The target was Sde_1339, a YcgL domain-containing protein from Gammaproteobacteria. The site on it was a broad surface of helices, strands and loops, where charged residues lay beside nonpolar patches rich in proline. The binder was an antibody Fv, numbered here sequentially along each chain. Nothing was measured in a lab: the structures were predicted, and each effect was judged from a model's assessment of the interface.

Target sequence: MIVDIYRSAKKEGMYLYVPRNKALDELPEPLMKQFGRADHSMVLVLTPEKKLARASVEKVIESIENQGFYLQMPPPPESYMNEIPNDKMPR

Starting design: VH: EVKLLESGPGLVAPSESLSITCTISGFSLTDYGVSWIRQPPGKGLEWLGVIYEDGIKLFNSLFKSRLSITRDNSKSQVFLEMDSLQTDDTAMYYCAKQVSENTPDYWGQGTSVTVSS VL: EIVMTQSPKFMSTSIGDRVNITCKATQNVEISLTWYQQKPGQSPQALIFLGAIRLTGVPARFTGSGSGTDFTLTINNVKSEDLADYFCLQIDDYPFTFGSGTKLEIK

Here is the predicted structure of the unmutated complex.
């Protein structure tokens, strides 16, 4: 599966994964209104064997298959993390 | 196919500790995070915390000092531990699979915990 | 902590009616809101996420609307199986918080 990854100009740390064959105007209007301007960040090939820094590829693929996108929320503030640091966003 | 089952002590004396085991099937703990939520009798739901697929843990700050979440991926189990229980910790305790970044979607049936002398 | 206040707390309605359940946040949560249904004796089930997107298998008569601080779950053509408690959940900021709940009864 080939995906485009967009960064939200409106909310720092929020990312949107979209299948390469899908235009942003095909996504739900409420989602795109809240995401704001989508700045293209990268193209990624998702295979079941691929390892992402923070999210499982299986979770991302399932979300895309069921909903047509995967929305990655900003990482939690340092005050909410336990002793183990969160993995970085894919950038 | 996706199943979560909570197993806990049922009755706990005040000031003692709680341990609940969530046994999962139909998904891998390395692919999906698991959240812990409780529901006191006649009250709303309270989010306790989460362990993500990468092992990162987050806790509700109200409970962080007495709450621990761990897992054993080889046994498909997640563990909730809570110290210094009081009567207002009486609740139904749930574990849930996260199907998006932070959205619990598949919930266990819950386990009832009563804190009483 | 973001407080989520639901109204009404309790509602009695008839089969075929249209029901609106509201959830109000103490600060802007954008669209980071999920609606849950909890039938008697059961665990919660997610209906709608991101304010308005139905999860797979949820009947079209359930719709979500709103953004920011004010959200509405609408149940059109209420059926007897809709007897449940309904909750919102915000996931915009930690700790994640559930709404106070709405009990829907069918006459």
């Amino acid at each position: 599966m080939i995906v485009d990854i967009y960064r939200s100009a409106k909310k720092e740390g929020m990312y949107l994964y979209v299948p390469r064959n899908k235009a942003l105007d095909e996504l739900p209007e409420p989602l795109m209104k809240q995401f704001g301007r989508a700045d293209h960040s990268m193209v990624l090939v998702l295979t079941p064997e691929k390892k992402l820094a923070r999210a499982s590829v299986e979770k991302v693929i399932e979300s895309i298959e069921n909903q047509g996108f995967y929305l990655q929320m900003p990482p939690p503030p340092e005050s909410y993390m336990n002793e183990i640091p969160n993995d970085k966003m894919p950038r | 196919e996706v199943k979560l089952l909570e197993s806990g002590p049922g009755l706990v004396a005040p000031s003692e500790s709680l341990s609940i085991t969530c046994t999962i099937s139909g998904f891998s703990l390395t692919d999906y995070g698991v959240s812990w939520i409780r529901q006191p009798p006649g009250k709303g739901l309270e989010w306790l915390g989460v362990i993500y697929e990468d092992g990162i843990k987050l806790f509700n700050s109200l409970f962080k000092s007495r709450l621990s979440i761990t897992r054993d991926n080889s046994k498909s189990q997640v563990f909730l531990e809570m110290d210094s229980l009081q009567t207002d910790d009486t609740a139904m305790y749930y574990c849930a699979k996260q199907v998006s970044e932070n959205t619990p979607d598949y919930w266990g049936q819950g386990t009832s915990v009563t804190v009483s002398s | 902590e973001i407080v989520m206040t639901q109204s009404p707390k309790f509602m009695s309605t008839s089969i075929g009616d249209r029901v609106n359940i509201t959830c109000k946040a103490t600060q802007n949560v954008e669209i980071s809101l999920t609606w849950y249904q909890q039938k008697p004796g059961q665990s919660p089930q997610a209906l709608i996420f991101l304010g308005a997107i139905r999860l797979t298998g949820v009947p079209a008569r359930f719709t979500g609307s709103g953004s920011g601080t004010d959200f509405t779950l609408t149940i059109n053509n209420v059926k007897s199986e809709d007897l449940a408690d309904y909750f919102c959940l915000q996931i915009d900021d930690y700790p994640f918080t559930f709404g106070s709940g709405t009990k829907l009864e069918i006459k």

In the starting model, VH Tyr32, Glu53 and Lys97 faced a charged helix carrying target Glu58, Lys59 and Glu62. VH Leu58 and VL Tyr94 shared the patch around target Pro76 and Tyr80, while VL Leu50 and Ile53 lay against target Phe69. Each variant was compared with the reference, meaning the best design so far, which was initially this one.

The first variant combined VH Val99→Asp with VL Tyr94→Met. The valine had only grazed target Lys59, whereas the tyrosine, in CDR-L3, had rested on target Pro76, Pro77 and Tyr80. The pair was predicted to bind worse and was dropped. No reliable pose emerged, so the cause was uncertain, although aromatic rings generally stack well on prolines and this one may have been missed.

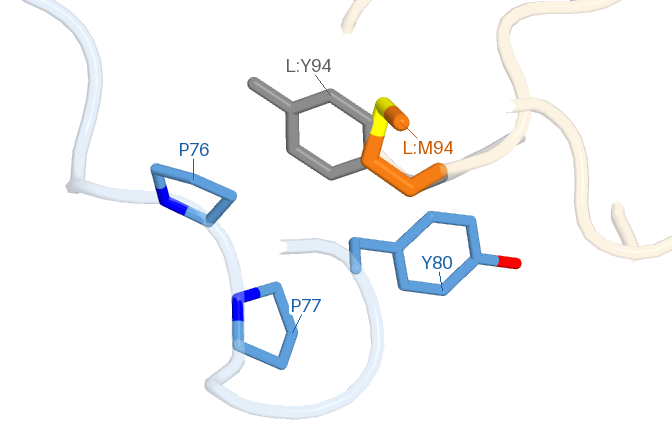
VL Tyr94→Met is overlaid on the reference pose, with the old side chain gray, the new one orange, and target Pro76, Pro77 and Tyr80 blue. Each close-up shows one of several predicted models, with close polar atoms joined by dashes; the text follows the consensus of the predictions, so the two can differ.

Next came VH Lys57→Tyr and Leu58→Met, with VL Ile53→Met. The lysine had brushed target Tyr80 and Met81, the leucine had covered those and Pro76, and the isoleucine had met target Pro28 and Phe69. Predicted binding was essentially unchanged, and the reference stayed. Both methionines kept their predecessors' partners, suggesting some tolerance in nonpolar shape. VH Tyr57 reached target Asn82, while VH Glu101 lost a hydrogen bond to the backbone of target Met73.

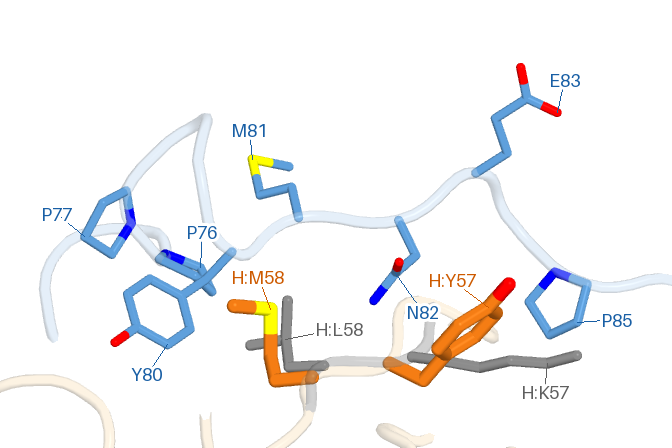
VH Leu58→Met and Lys57→Tyr appear with target Pro76, Tyr80, Met81 and Asn82.

VL Phe49→Leu and Tyr94→Asp replaced a framework ring lying on target Gln67 and the ring on the Pro76 patch. The predicted effect was negative, and the variant could not be placed with confidence. A carboxylate would plausibly suit that nonpolar patch poorly, but either swap could have contributed.

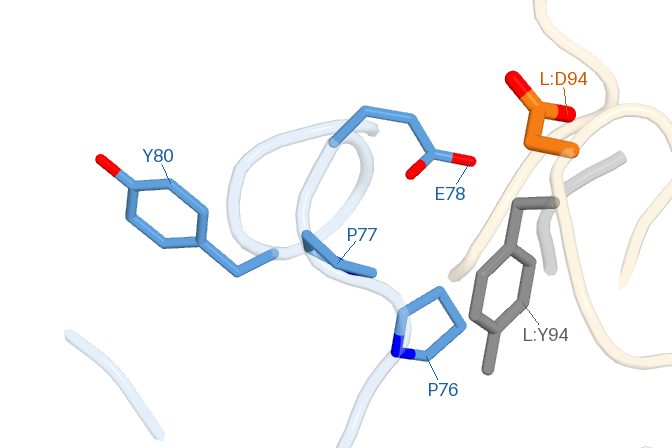
VL Tyr94→Asp is shown with target Pro76, Pro77, Glu78 and Tyr80.

VH Tyr32→Phe was paired with VH Leu58→Lys. The CDR-H1 tyrosine had lain along the charged helix and hydrogen-bonded to target Glu62, and the leucine had covered target Pro76, Tyr80 and Met81. The prediction was roughly neutral, so neither swap was kept. Phenylalanine preserved the packing without the hydrogen bond, while lysine merely skimmed target Arg91. The pose shifted, and VL Tyr94 left target Pro77 and Tyr80. The contacts did not explain why these losses cost so little.

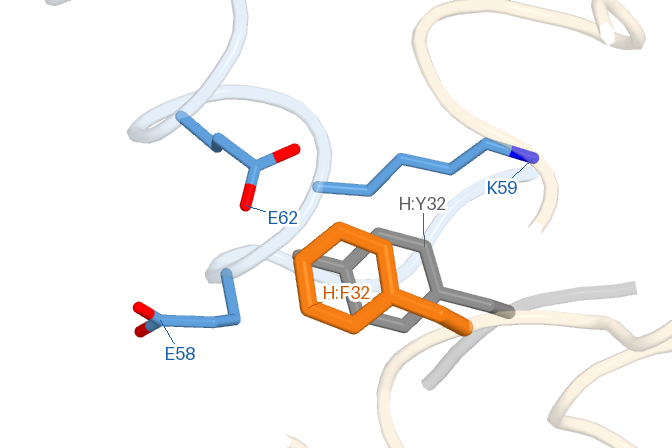
VH Tyr32→Phe is drawn beside target Glu58, Lys59 and Glu62.

VH Tyr32→Arg and Ser100→Arg changed the same tyrosine and a CDR-H3 serine at the edge of target Lys59. Together they were expected to hurt. There was no dependable pose to inspect, but bulky positive groups near Lys59 may have outweighed any attraction to the helix's glutamates.

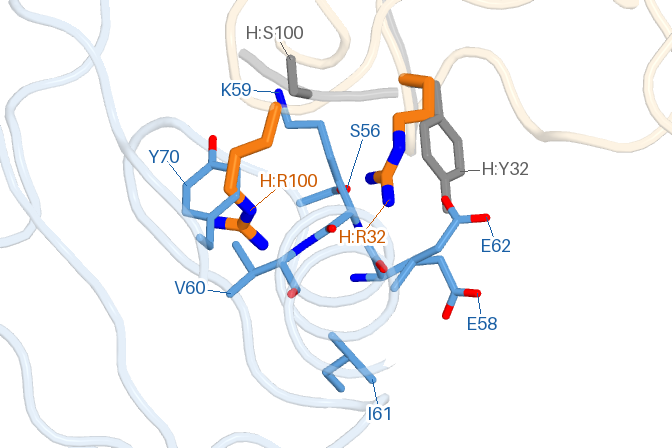
VH Tyr32→Arg and Ser100→Arg are overlaid on the reference pose near target Glu58, Lys59 and Glu62.

Another variant joined VL Leu55→Val, at a position marginally touching target Gln67, to VL Tyr94→Arg on the Pro76 patch. The result was a predicted loss, with no trustworthy pose. Methionine, aspartate and arginine at VL 94 had now all accompanied this outcome, which pointed to a role for the tyrosine, though none had been tried alone.

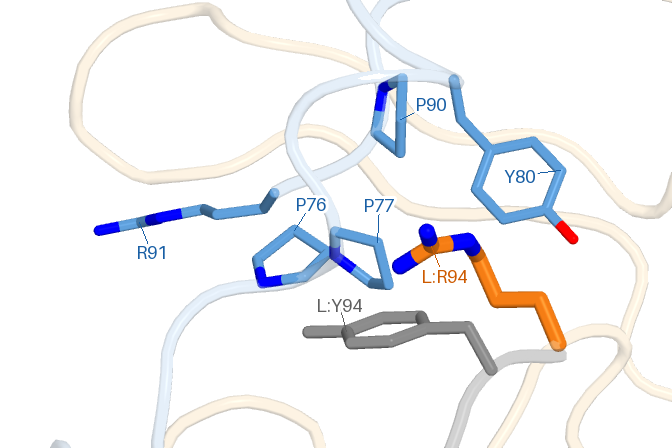
VL Tyr94→Arg appears with target Pro76, Pro77, Tyr80, Pro90 and Arg91.

VH Asp54→Tyr and VL Glu30→Trp exchanged acids for aromatics. The aspartate, in CDR-H2, had lacked a stable partner, and the glutamate, in CDR-L1, had scarcely reached target Lys11 and Gln34. This variant was predicted to bind far better and became the reference. The tyrosine lay against target Arg54, and the tryptophan against target Lys10 and Lys11. Elsewhere, VH Glu53 met target Ala55, VH Ile56 met target Met81, and VL Ser67 hydrogen-bonded to target Gln34, although VH Lys97 lost its salt bridge to target Glu62. Broad rings can cover the long side chains of arginine and lysine, which probably offered more than loosely placed opposite charges had. The share due to each swap was unknown.

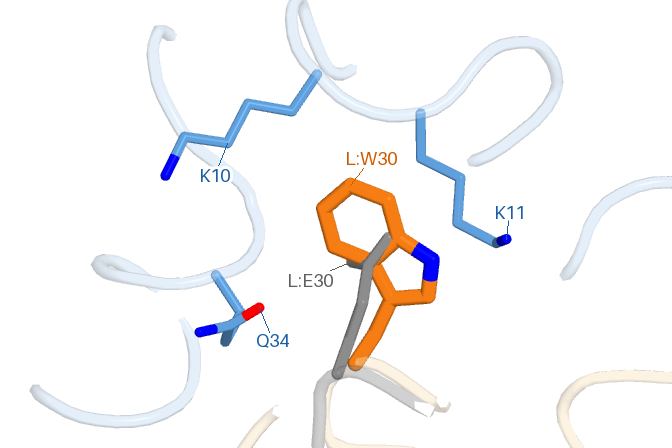
VL Glu30→Trp is shown beside target Lys10, Lys11 and Gln34.

On that background, VH Ile56→Gly and VL Ile31→Thr altered one isoleucine touching target Met81 and another touching target Leu31 and Gln34. The combination was predicted to bind worse. Glycine made no lasting contact. Threonine hydrogen-bonded to target Gln34 and the Pro30 backbone and touched Lys33, while VL Ser67 let go of Gln34. Lost packing on Met81, or a more flexible CDR-H2, may have outweighed the new polar contacts.

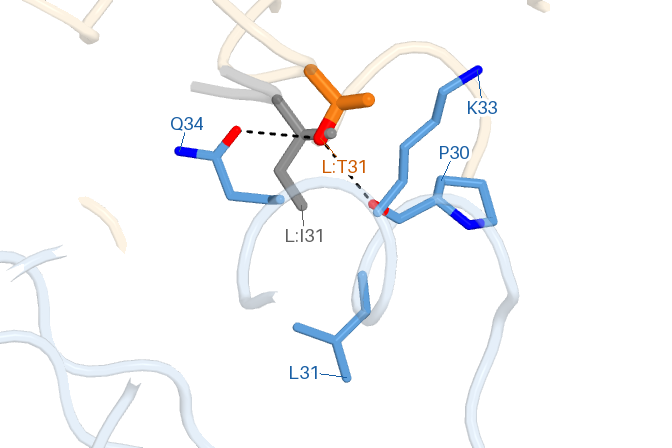
VL Ile31→Thr is drawn with target Pro30, Leu31, Lys33 and Gln34.

VH Tyr54→Asp removed the ring on target Arg54, and VL Ala52→Glu replaced a methyl group on target Pro30. Their predicted effect was negative. The aspartate only brushed target Ala53, and the neighboring VH contacts with target Ala55 and Met81 disappeared, suggesting that the tyrosine had helped seat CDR-H2. The glutamate still touched Pro30, but a charge there may have carried its own cost.

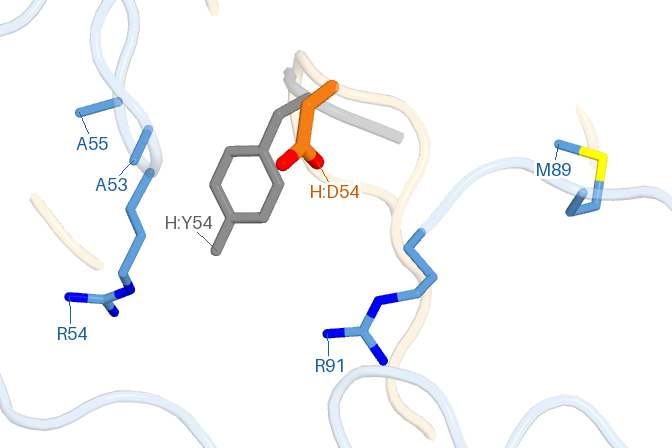
VH Tyr54→Asp appears near target Ala53, Arg54 and Ala55.

VH Gly55→Trp came with VH Glu101→Trp. The glycine had no consistent partner, while the CDR-H3 glutamate had formed a salt bridge with target Arg54 and a hydrogen bond to the Met73 backbone. A loss was predicted. VH Trp55 reached target Pro90, and VH Trp101 spread over target Gln67, Phe69, Leu71 and Met73, but packing on target Glu62, Ala55 and Pro77 was lost elsewhere. The added bulk may have unsettled the fit while sacrificing useful polar bonds.

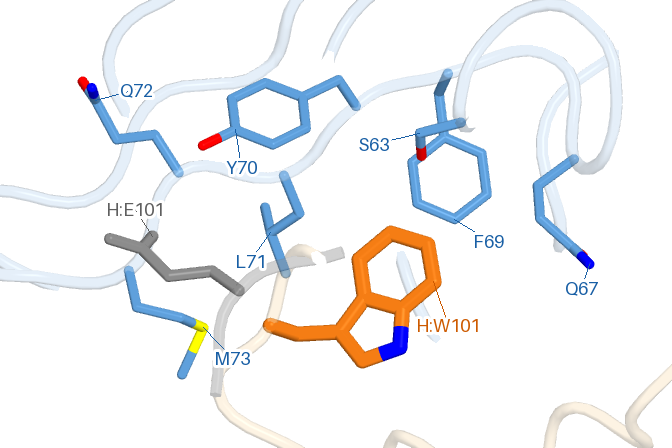
VH Glu101→Trp is shown among target Gln67, Phe69, Leu71 and Met73.

VL Ile31→Val and Leu50→Val shortened side chains that had contacted target Leu31 and Gln34, and target Phe69 and Leu71, respectively. This trimming was expected to hurt. VL Val31 kept only Gln34, and VL Val50 held Leu71 but traded Phe69 for target Leu31. The valines probably filled this largely nonpolar region less well, with no new hydrogen bonds in return.

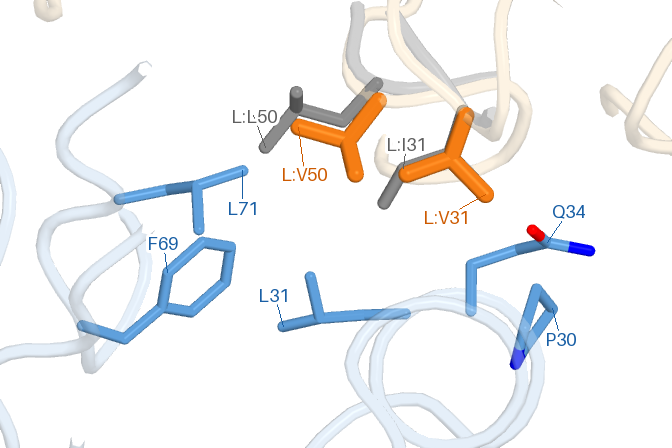
VL Ile31→Val and Leu50→Val are drawn with target Leu31, Gln34, Phe69 and Leu71.

The next variant carried VH Lys57→Phe, VH Leu58→Val and VL Ser32→Ala. The lysine's backbone had hydrogen-bonded to target Asn82, the leucine had covered target Pro76, Tyr80 and Met81, and the serine had grazed target Met73. It was predicted to bind better and took over as the reference. Phenylalanine made a backbone-to-backbone hydrogen bond with Asn82 and lay along target Asn82 and Glu83. Valine retained Pro76 and Tyr80, and alanine remained peripheral. VH Glu101 gained a hydrogen bond to target Tyr70, while VL Ala52 slipped off target Pro30. The ring's extra packing was a plausible contributor, though the swaps were not separated.

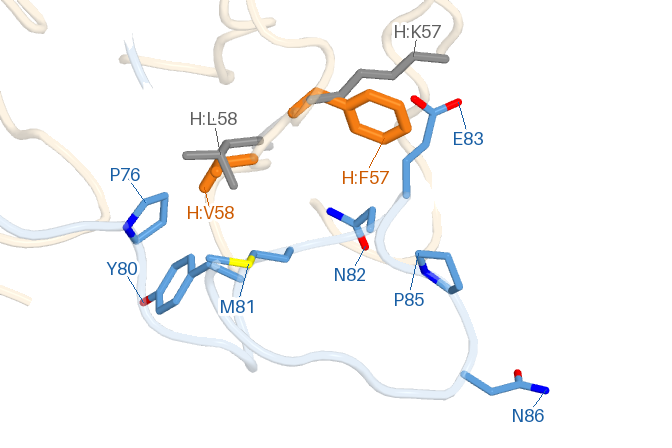
VH Lys57→Phe and Leu58→Val appear beside target Pro76, Tyr80, Asn82 and Glu83.

VL Ile31→Thr was then tried with VL Gly51→Ala. The isoleucine had rested on target Leu31 and Gln34, and the glycine had made no persistent contact. The outcome was a predicted gain, and both swaps entered the reference. Threonine again hydrogen-bonded to target Gln34 and the Pro30 backbone, while VL Ala51 found no partner. The VL Ala32 backbone also bonded to Gln34, VH Asp31 settled against target Ser56, and VH Asn102 met target Met73. Hydrogen bonds from VL Ser67 to Gln34 and from VH Glu53 to the Ser56 backbone were lost. A small hydroxyl-bearing side chain seemed to suit this helix, so the earlier loss with threonine may have come from VH Gly56. The alanine might also have helped by stiffening CDR-L2.

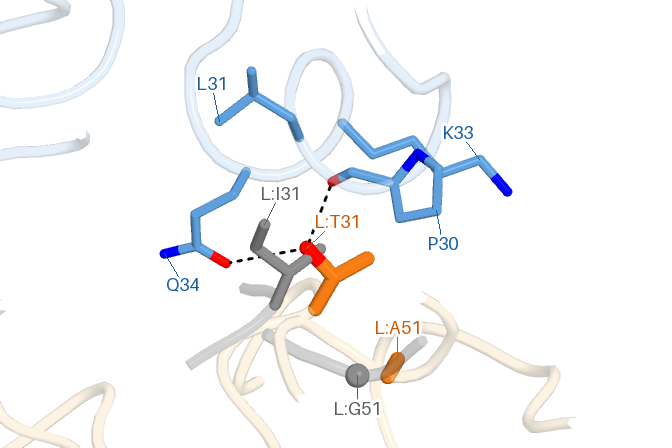
VL Ile31→Thr and Gly51→Ala are shown with target Pro30, Leu31, Lys33 and Gln34.

VH Val58→Leu, at the contact with target Pro76 and Tyr80, was combined with VL Ala52→Glu, whose alanine had returned to target Pro30. The pair was predicted to bind worse. Both positions kept their partners, but VH Asp31 lost its packing on target Ser56, as did VH Asn102 on target Met73. Local contacts gave no clear explanation, although glutamate beside Pro30 had now featured in two predicted losses.

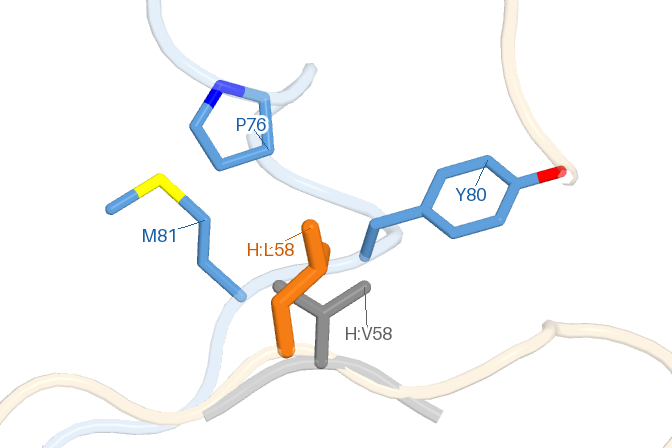
VH Val58→Leu is drawn against target Pro76, Tyr80 and Met81.

VH Val58→Leu was also paired with VH Ile56→Gly, changing the residues on target Pro76 and Tyr80 and on target Met81, respectively. The predicted effect was negative. Leucine held the same partners, glycine lost Met81, and the packing on target Ser56 and Met73 again loosened. Both variants with VH Gly56 had fared poorly, consistent with a useful isoleucine there, but leucine could have shared the blame.

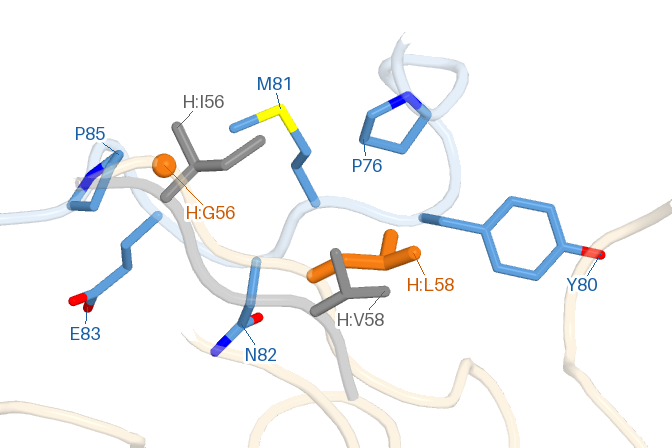
VH Val58→Leu and Ile56→Gly appear with target Pro76, Tyr80, Met81 and Asn82.

VH Gly55→Leu, VH Asn102→Asp and VL Tyr94→Trp were made together. The glycine had skimmed target Asn82 and Ile84, the asparagine had touched target Met73, and the tyrosine had covered the Pro76 patch. The set was expected to hurt. Leucine formed a backbone hydrogen bond with Ile84, and tryptophan kept the tyrosine's partners while adding target Pro75, but aspartate nearly lost Met73. A charge beside methionine, or strain from replacing the glycine, may have outweighed the added contacts.

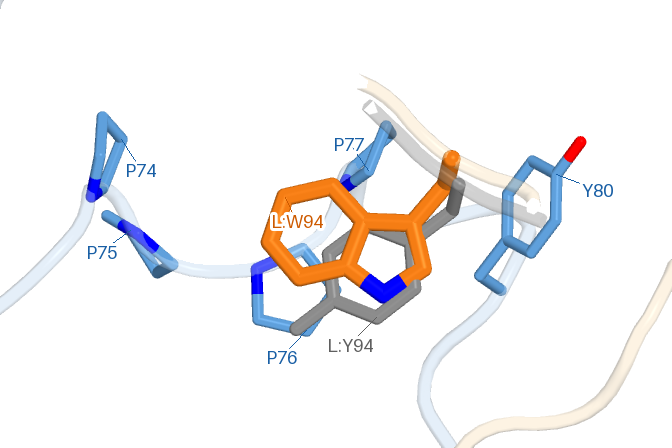
VL Tyr94→Trp is shown with target Pro74, Pro75, Pro76, Pro77 and Tyr80.

A further variant combined VL Val29→Ile, Asp92→Gly and Tyr94→Ala. The valine had brushed target Gln34, the aspartate had hydrogen-bonded to it and formed a salt bridge with target Lys11, and the tyrosine had lain on the Pro76 patch. This was a predicted loss. Isoleucine added no contact, glycine had no stable partner, and alanine hardly reached Pro76. Stripping CDR-L3 of both its charge pairing and its ring was the likely cause.

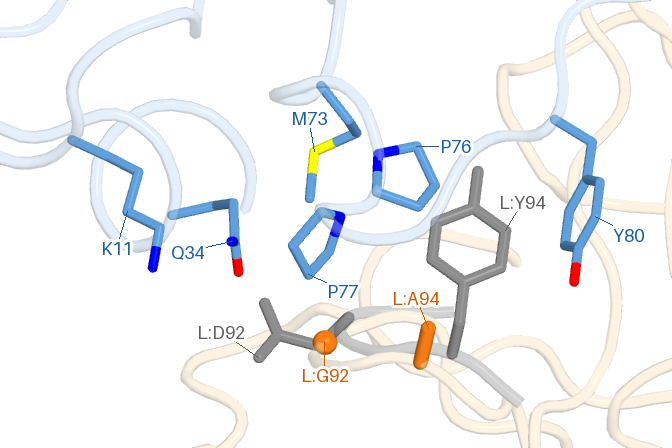
VL Tyr94→Ala and Asp92→Gly are drawn with target Lys11, Gln34, Pro76, Pro77 and Tyr80.

The best design overall carried VH Asp54→Tyr, Lys57→Phe and Leu58→Val, with VL Glu30→Trp, Ile31→Thr, Ser32→Ala and Gly51→Ala. It was predicted to bind far better than the start, and its interface was modelled with confidence.

Final design: VH: EVKLLESGPGLVAPSESLSITCTISGFSLTDYGVSWIRQPPGKGLEWLGVIYEYGIFVFNSLFKSRLSITRDNSKSQVFLEMDSLQTDDTAMYYCAKQVSENTPDYWGQGTSVTVSS VL: EIVMTQSPKFMSTSIGDRVNITCKATQNVWTALTWYQQKPGQSPQALIFLAAIRLTGVPARFTGSGSGTDFTLTINNVKSEDLADYFCLQIDDYPFTFGSGTKLEIK

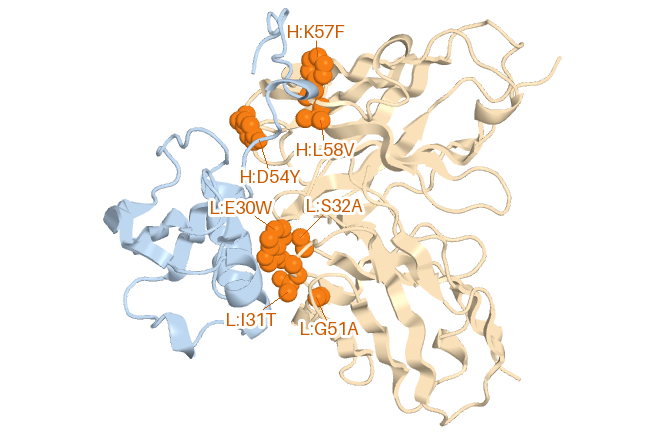
The whole final complex is shown with the target pale blue, the binder pale orange, and side chains that differ from the start as orange spheres.

Because swaps always came in groups, preferences at single positions remained inferences. The predictions most strongly favored aromatic rings over loosely engaged acids at VH 54 and VL 30, against target Arg54 and Lys10. Along the target stretch from Pro76 to Ile84, they favored tyrosine at VL 94, isoleucine at VH 56, and phenylalanine at VH 57 together with valine at VH 58. Around target Pro30 and Gln34, they favored a hydrogen-bonding threonine at VL 31 with alanines at VL 32, 51 and 52, and a leucine at VL 50 long enough to reach target Phe69. The favored design also kept a ring at VH 32 on the charged helix, and acids with definite partners: VL Asp92 with target Lys11, and VH Glu53 and Glu101 with target Lys59. The predictions argued against replacing VL Tyr94, cutting contacting side chains back to glycine, placing glutamate at VL 52, adding arginines near target Lys59, or crowding VH 55 and 101 with tryptophans, even where the larger residues made new contacts.